Student: A glutamate on one helix of our target, an archaeal HEPN domain-containing protein, lies where a nanobody's CDR1 and CDR3 loops meet.

The target: MDRVDYHLAEADERLETARILLDHKRPKDAIGRAYYAMYHAARAILLTRDISPRTHKGLIQKFGEVFVKTELVSKKYSVLLSKAESLREMADYDVIHKFTMEEAEVIVSDADKFIEKIEKILEKEG

The starting binder: QVQLVESGGGLVQAGGSLRLSCAVSGRILSNYAIGWFRQAPGKEREFVATIIWRDGRTLYADSVKGRFTISRDTAKNMVFLQMNSLKIEDTALYYCAVGRARYYPLLTLAEKYLYWGQGTQVTVSS

The two are predicted to dock like this:
């Protein structure tokens, strides 16, 4: 399995896990998994440009530069990725904040849309 | 663009065997699920079997378990449906379709599939 395929498989697996966590009423954990699904999808598409960011912030920045500024994807997808990363960081470090099921469902839906967009780009480019 | 071409349909006597093939062109993503549906005249499209491209996990309709086997050839970009012990009620137009692994086990639902072939006719005679 090449590196692009590896990351696509990881993206799917993380999203499957996120949906299970929603079914068990665990929104905080589901948000984290949904972000990592998007993270792996973003890594997959960046690898097709021979780009491998070392940090979450670097990944989001490079995604914007390579795909949003070039209009390969709309700015919406960079916003989805950045929003999900911010919520994942809050989930990791803000032990008092309570996440709702509604918030988690939105992020899981966003992750699905993000992955679908990446898949369509990969399908077009061969 | 992903395209699917089914072949191997035909006329066969009850109790006989037939092997359907689905040739997939374009890029096959590791998170694809590639499966078979069938539709008899006047009936709704019915799930038959699906296989996950990256890991070979399978899902079968109860009506075909033990008689049908789905398999894949990753080198040739082919999916096969081996149909044994055919019954008159297996008569249908058989479609190959692409969905995504992340919807397992909901891959019995036709609405989870994005790309469809034209179909190949299987007719089982007494």
């Amino acid at each position: 399995m090449d590196r692009v395929d590896y990351h696509l498989a990881e993206a799917d697996e993380r999203l499957e896990t996120a949906r299970i966590l929603l079914d068990h009423k665990r929104p905080k954990d589901a948000i984290g998994r949904a972000y990592y699904a998007m993270y792996h999808a973003a890594r997959a598409i960046l690898l097709t440009r021979d780009i491998s960011p070392r940090t979450h912030k670097g990944l989001i920045q490079k995604f914007g530069e390579v795909f949003v500024k070039t209009e390969l994807v709309s700015k919406k997808y960079s916003v989805l990725l950045s929003k999900a990363e911010s919520l994942r960081e809050m989930a990791d470090y803000d032990v008092i904040h309570k996440f709702t099921m509604e918030e988690a469902e939105v992020i899981v839906s966003d992750a699905d849309k993000f992955i679908e967009k990446i898949e369509k780009i990969l399908e077009k480019e061969g | 663009q992903v395209q699917l071409v089914e072949s191997g349909g035909g006329l066969v006597q009850a109790g006989g065997s037939l092997r359907l093939s689905c040739a997939v062109s374009g890029r096959i993503l590791s998170n694809y699920a590639i499966g078979w549906f069938r539709q008899a005249p006047g009936k709704e499209r019915e799930f038959v079997a699906t296989i996950i491209w990256r890991d070979g996990r399978t899902l079968y309709a109860d009506s075909v378990k033990g008689r049908f086997t789905i398999s894949r050839d990753t080198a040739k970009n082919m999916v096969f449906l081996q149909m044994n012990s055919l019954k008159i009620e297996d008569t249908a137009l058989y479609y190959c379709a692409v969905g995504r692994a992340r919807y397992y086990p909901l891959l019995t639902l036709a609405e989870k599939y994005l790309y469809w072939g034209q179909g190949t006719q299987v007719t089982v005679s007494s």

Tutor: That is target Glu119, part of an acidic, largely helical surface. Numbering runs sequentially along each chain, without an antibody scheme. Every structure and binding verdict here is computed, not measured.

Student: The first trial is R54N/R102S. In CDR2, Arg54 rests on target Ala9; in CDR3, Arg102 touches target Ile115 and forms salt bridges with Asp12, Asp112 and Glu119. True or false: predicted binding is weaker than at the start.

Tutor: True, far weaker, and no reliable pose emerges. Removing positive charge from an acidic interface probably hurts, though neither replacement is tested alone.

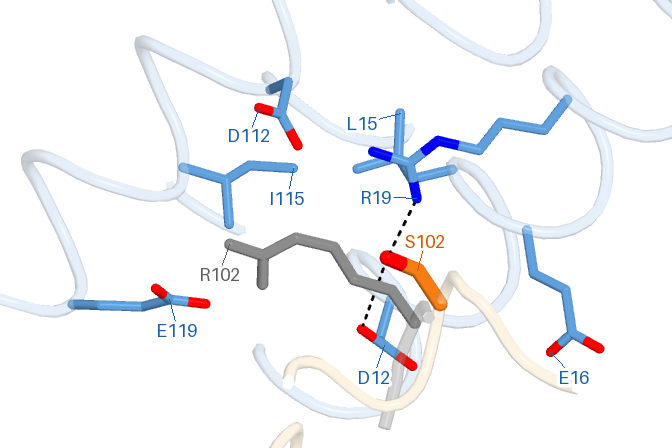
R102S near target Asp12, Asp112 and Glu119, with the old side chain gray, the new one orange and target residues blue. Here and below, any dashes link polar atoms that lie close in one sampled model; the discussion ignores those that don't recur across predictions.

Student: In CDR1, Arg27 touches target Gly126, and Asn31 hydrogen-bonds to target Asp12 and Glu119. Estimate whether R27F/N31Y improves, impairs or maintains binding.

Tutor: It is predicted to impair it greatly. The binder cannot be placed with confidence, so crowding by the new rings is only a guess.

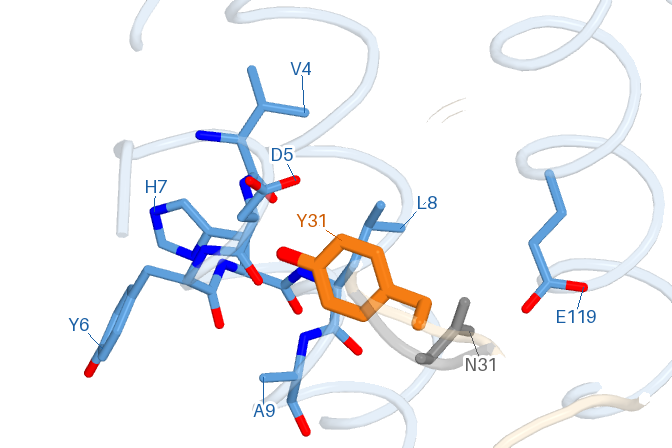
N31Y, laid onto the earlier design's pose, near target Asp5, Leu8 and Glu119.

Student: In CDR3, Tyr103 hydrogen-bonds to target Asp112, while Leu106 has no stable partner. Does Y103R/L106G push affinity up or down?

Tutor: Up, in the prediction, making this the current lead. Arg103 forms salt bridges with target Asp112 and Glu116, plausibly outweighing repulsion from target Arg19 nearby. Gly106 makes no lasting contact but could alter the loop. Binder Ser30 also trades its packing and backbone bond at target Asp5 for a different hydrogen bond there.

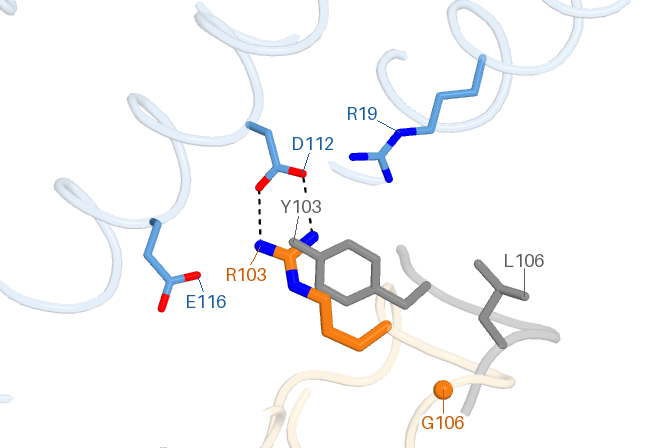
Y103R/L106G with target Arg19, Asp112 and Glu116.

Student: S30I/R57G changes that CDR1 serine and CDR2's Arg57, which has no steady contact. Is this variant expected to bind more tightly than the current lead?

Tutor: No, far less tightly. Ile30 leans on target Asp5, but salt bridges from binder Arg100 to target Glu123 and binder Arg103 to target Glu116 disappear. Losing Arg57 may cost general electrostatic attraction or loosen its loop.

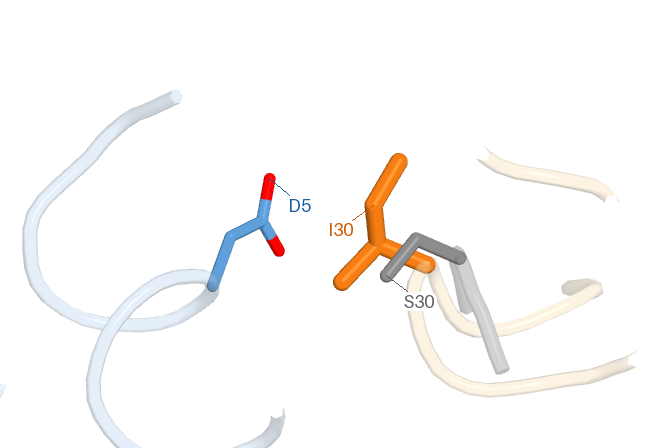
S30I beside target Asp5.

Student: CDR1's Leu29 nestles against target Leu8, Glu119 and Glu123, while CDR3's Leu114 grazes target Glu116. Is L29R/L114S worse at binding than the current lead?

Tutor: Yes, far worse, as modelled. Of those partners, Arg29 keeps only Leu8, and the pose shifts, losing contacts around the target's C-terminus. A charged side chain may fit poorly where leucine packs, even with acids nearby.

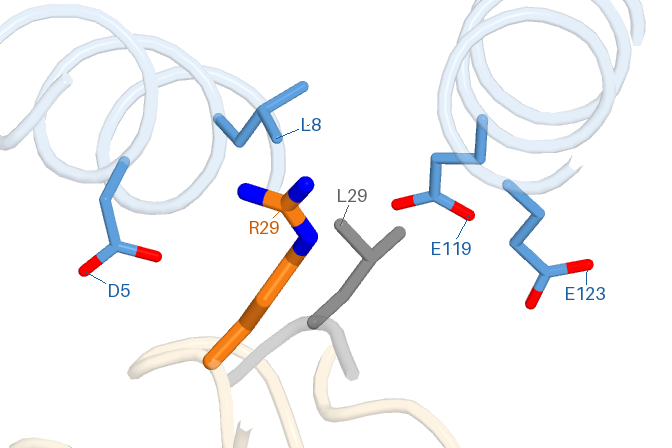
L29R among target Asp5, Leu8, Glu119 and Glu123.

Student: L29I/S30W changes the same leucine and the serine bonded to target Asp5. Would it be a step backward?

Tutor: Yes, predicted binding worsens sharply. There is no trustworthy pose to explain why, though altered branching beside a bulky tryptophan might disrupt CDR1's fit.

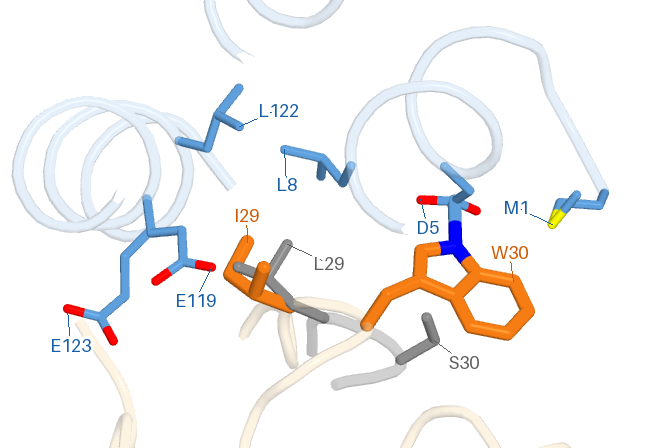
L29I/S30W near target Asp5, Leu8, Leu122 and Glu123.

Student: S30I/T108V again replaces the serine at target Asp5, now alongside CDR3's Thr108, which has no regular partner. True or false: it binds less tightly than the current lead.

Tutor: False; it is predicted to bind more tightly, and both replacements carry forward. Ile30 lies against target Asp5 and Ala9, binder Leu29 reaches target Leu122, and binder Asn31 touches target Leu8 and bonds to its backbone. Better nonpolar packing may help. Since S30I also appears in a much poorer variant, the accompanying replacement evidently matters.

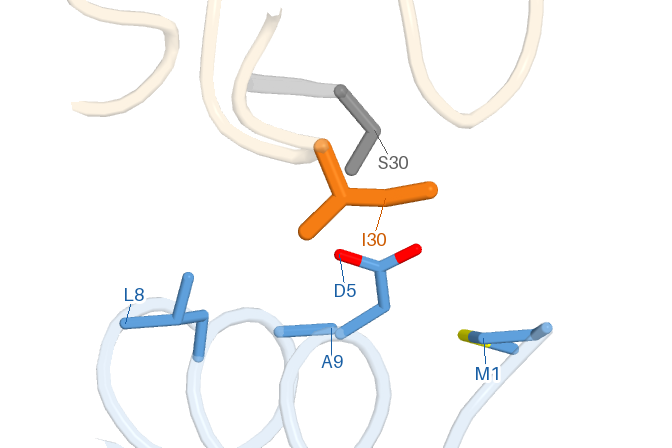
S30I with target Asp5, Leu8 and Ala9.

Student: Binder Arg103 pairs with target Asp112 and Glu116, and CDR3's Tyr115 touches and hydrogen-bonds to target Glu123. What is your estimate for R103I/Y115W: improved, impaired or maintained binding?

Tutor: Heavily impaired, by prediction. Ile103 has no stable contact, and Trp115 touches Glu123 without the hydrogen bond. The lost charge pairs are a likely cause, and new salt bridges from CDR2 apparently cannot compensate.

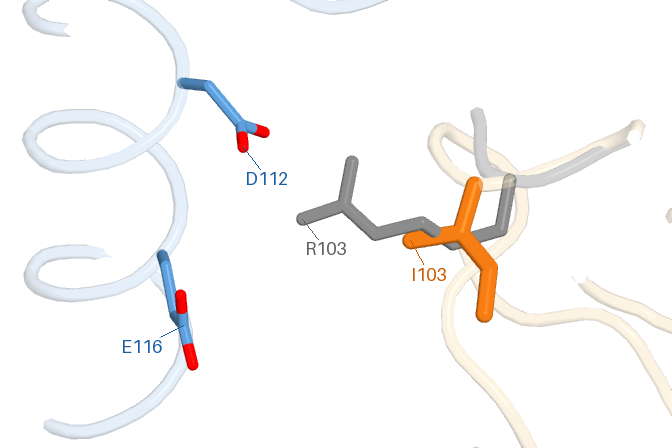
R103I near target Asp112 and Glu116.

Student: L29R/R103D changes that same arginine, plus the leucine now against target Glu119, Leu122 and Glu123. In your opinion, does affinity go up or down?

Tutor: Computed affinity goes far down, with no dependable pose. Aspartate would face the target's acids and probably be repelled, while Arg29 may again spoil the packing.

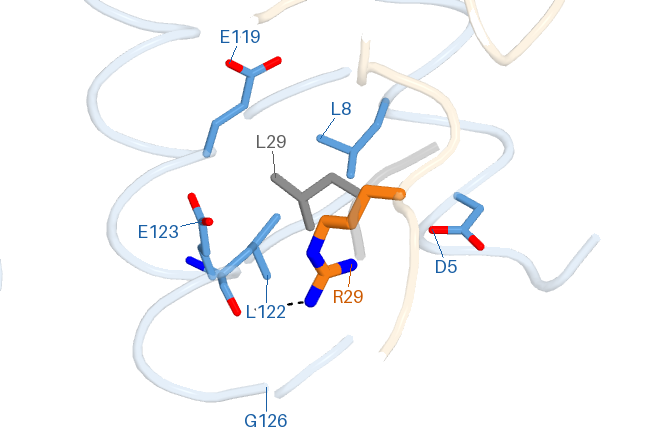
L29R near target Leu8, Glu119, Leu122 and Glu123.

Student: Binder Arg102 still touches target Ile115 and bridges Asp12, Asp112 and Glu119; binder Leu114 brushes target Glu116. Does R102Y/L114I bind more tightly than the current lead?

Tutor: No, far less tightly in the model. Tyr102 rests against target Asp12 and Leu15, and Ile114 has no lasting contact. A neutral ring seemingly cannot stand in for a positive charge amid clustered acids.

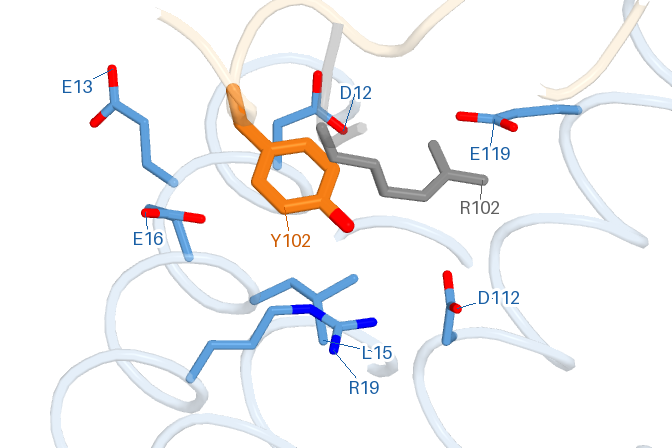
R102Y among target Asp12, Leu15, Asp112 and Glu119.

Student: Binder Ile30 sits on target Asp5 and Ala9, while Val108 has no steady partner. Is I30F/V108T a worse binder than the current lead?

Tutor: Yes, it is predicted to be much worse. Phe30 contacts target Leu8, Ala9 and Asp12, while binder Asn31 loses its hold on Leu8 and its hydrogen bond to Asp12. The ring may crowd its neighbour out.

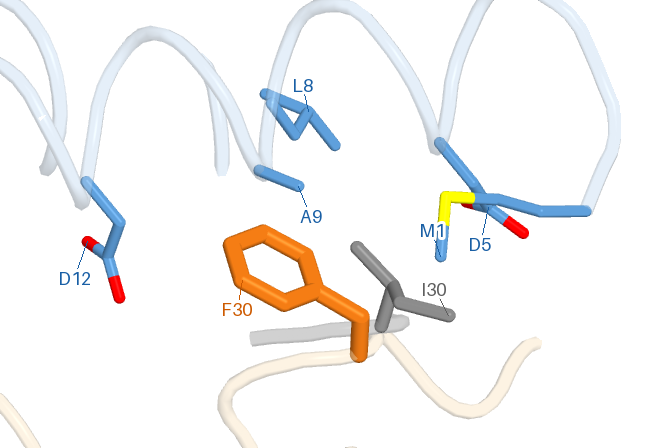
I30F near target Asp5, Leu8, Ala9 and Asp12.

Student: In CDR1, Arg27 meets target Gly126, and Tyr32 touches and hydrogen-bonds to target Glu123. Would R27F/Y32R set the binder back?

Tutor: Yes, modelled binding falls steeply. Neither new residue keeps a contact, the pose moves, and binder Leu29 leaves target Glu119, Leu122 and Glu123. The old pair may help seat the loop.

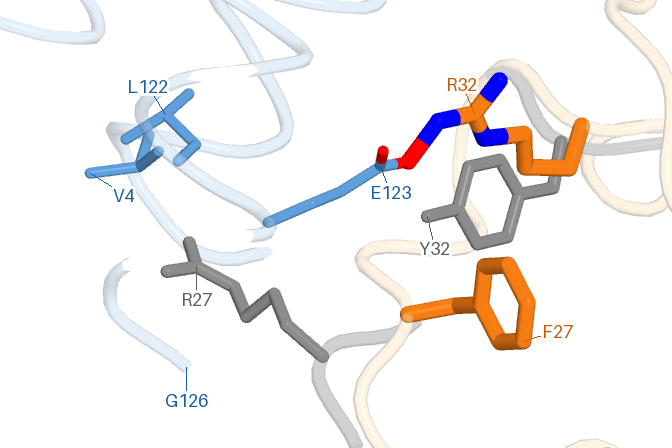
R27F/Y32R with target Leu122, Glu123 and Gly126.

Student: R103Y/V108T restores starting residues in place of the arginine bridging target Asp112 and Glu116 and the valine without a partner. True or false: binding is weaker than the current lead's.

Tutor: True, much weaker by prediction. Tyr103 offers only a hydrogen bond to Asp112, and binder Asn31 loses its bond to target Leu8's backbone. This fits a preference for positive charge at 103, although both variants that drop Val108 fare badly, so it may matter too.

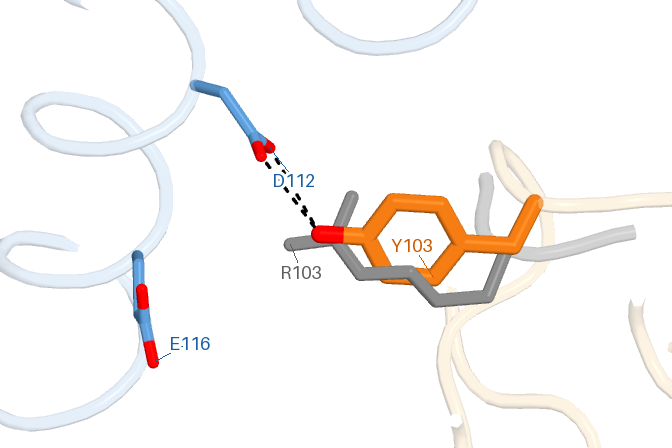
R103Y beside target Asp112 and Glu116.

Student: Binder Asn31 touches and hydrogen-bonds to target Leu8 and Asp12, as binder Tyr115 does with target Glu123. Estimate the effect of N31T/Y115L on binding.

Tutor: It is expected to improve, and this becomes the current lead. Thr31 stays against Leu8 and Asp12 and hydrogen-bonds to target Glu119, while Leu115 has no steady contact. Binder Arg54 and Arg57 gain salt bridges to target Glu16, and binder Arg100 settles against target Glu116. These gains may outweigh the lost bonds, but neither replacement can take sole credit.

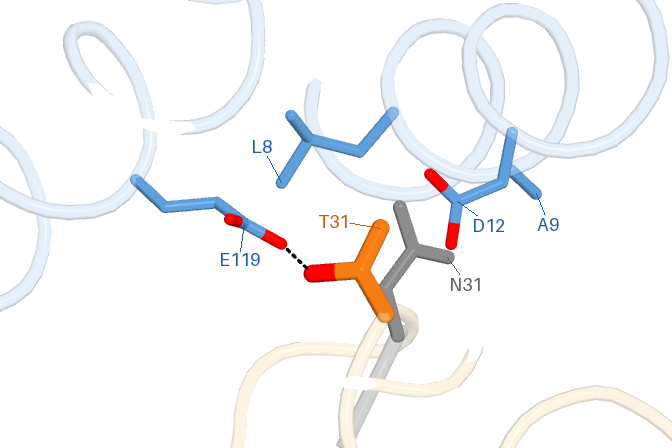
N31T among target Leu8, Ala9, Asp12 and Glu119.

Student: Binder Arg54 now touches target Ala9 and pairs with Glu13 and Glu16; CDR3's Arg100 pairs with target Glu116, Glu119 and Glu123. Which way does R54Y/R100S push affinity?

Tutor: Far down, the prediction says. Tyr54 only skims target Asp12 and Glu13, and Ser100 hardly reaches Glu119. Binder Ile30 loses packing, and binder Arg102 loses its salt bridge to Asp12. Stripping charges from this network is the probable cause.

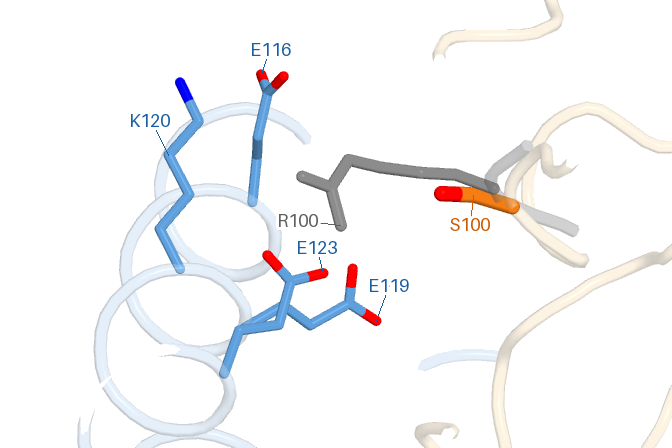
R100S near target Glu116, Glu119 and Glu123.

Student: Which design comes out best overall?

Tutor: The one carrying S30I/N31T/Y103R/L106G/T108V/Y115L. Its predicted binding is far better than the starting design's, and its interface is modelled with confidence.

Its sequence: QVQLVESGGGLVQAGGSLRLSCAVSGRILITYAIGWFRQAPGKEREFVATIIWRDGRTLYADSVKGRFTISRDTAKNMVFLQMNSLKIEDTALYYCAVGRARRYPGLVLAEKYLLWGQGTQVTVSS

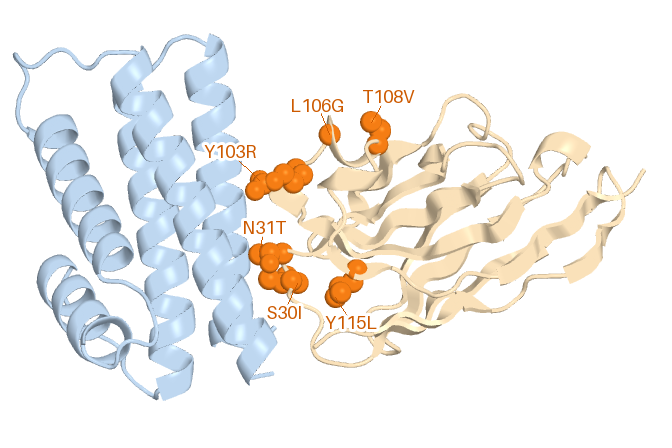
The whole final complex, with the target pale blue, the binder pale orange and side chains that differ from the start as orange spheres.

Student: What does this target want from a binder?

Tutor: The predictions favor arginines facing its acids. In CDR3, Arg100, Arg102 and Arg103 together cover target Asp12, Asp112, Glu116, Glu119 and Glu123. In CDR2, Arg54 and Arg57 serve the patch at target Glu13 and Glu16.

In CDR1, they favor close packing: medium-sized nonpolar Leu29 and Ile30 against target Leu122, Leu8 and Ala9, small polar Thr31 bonding to target Glu119, and aromatic Tyr32 at target Glu123. Binder Gly106, Val108 and Leu115 accompany improvements, but no direct contacts explain their role.

Because replacements come in pairs, each preference is an inference. Still, the predictions argue against neutral or acidic substitutes for the interface arginines, large rings at binder positions 27, 30 and 31, and arginine at 29 or 32, where fit appears to matter more than added charge.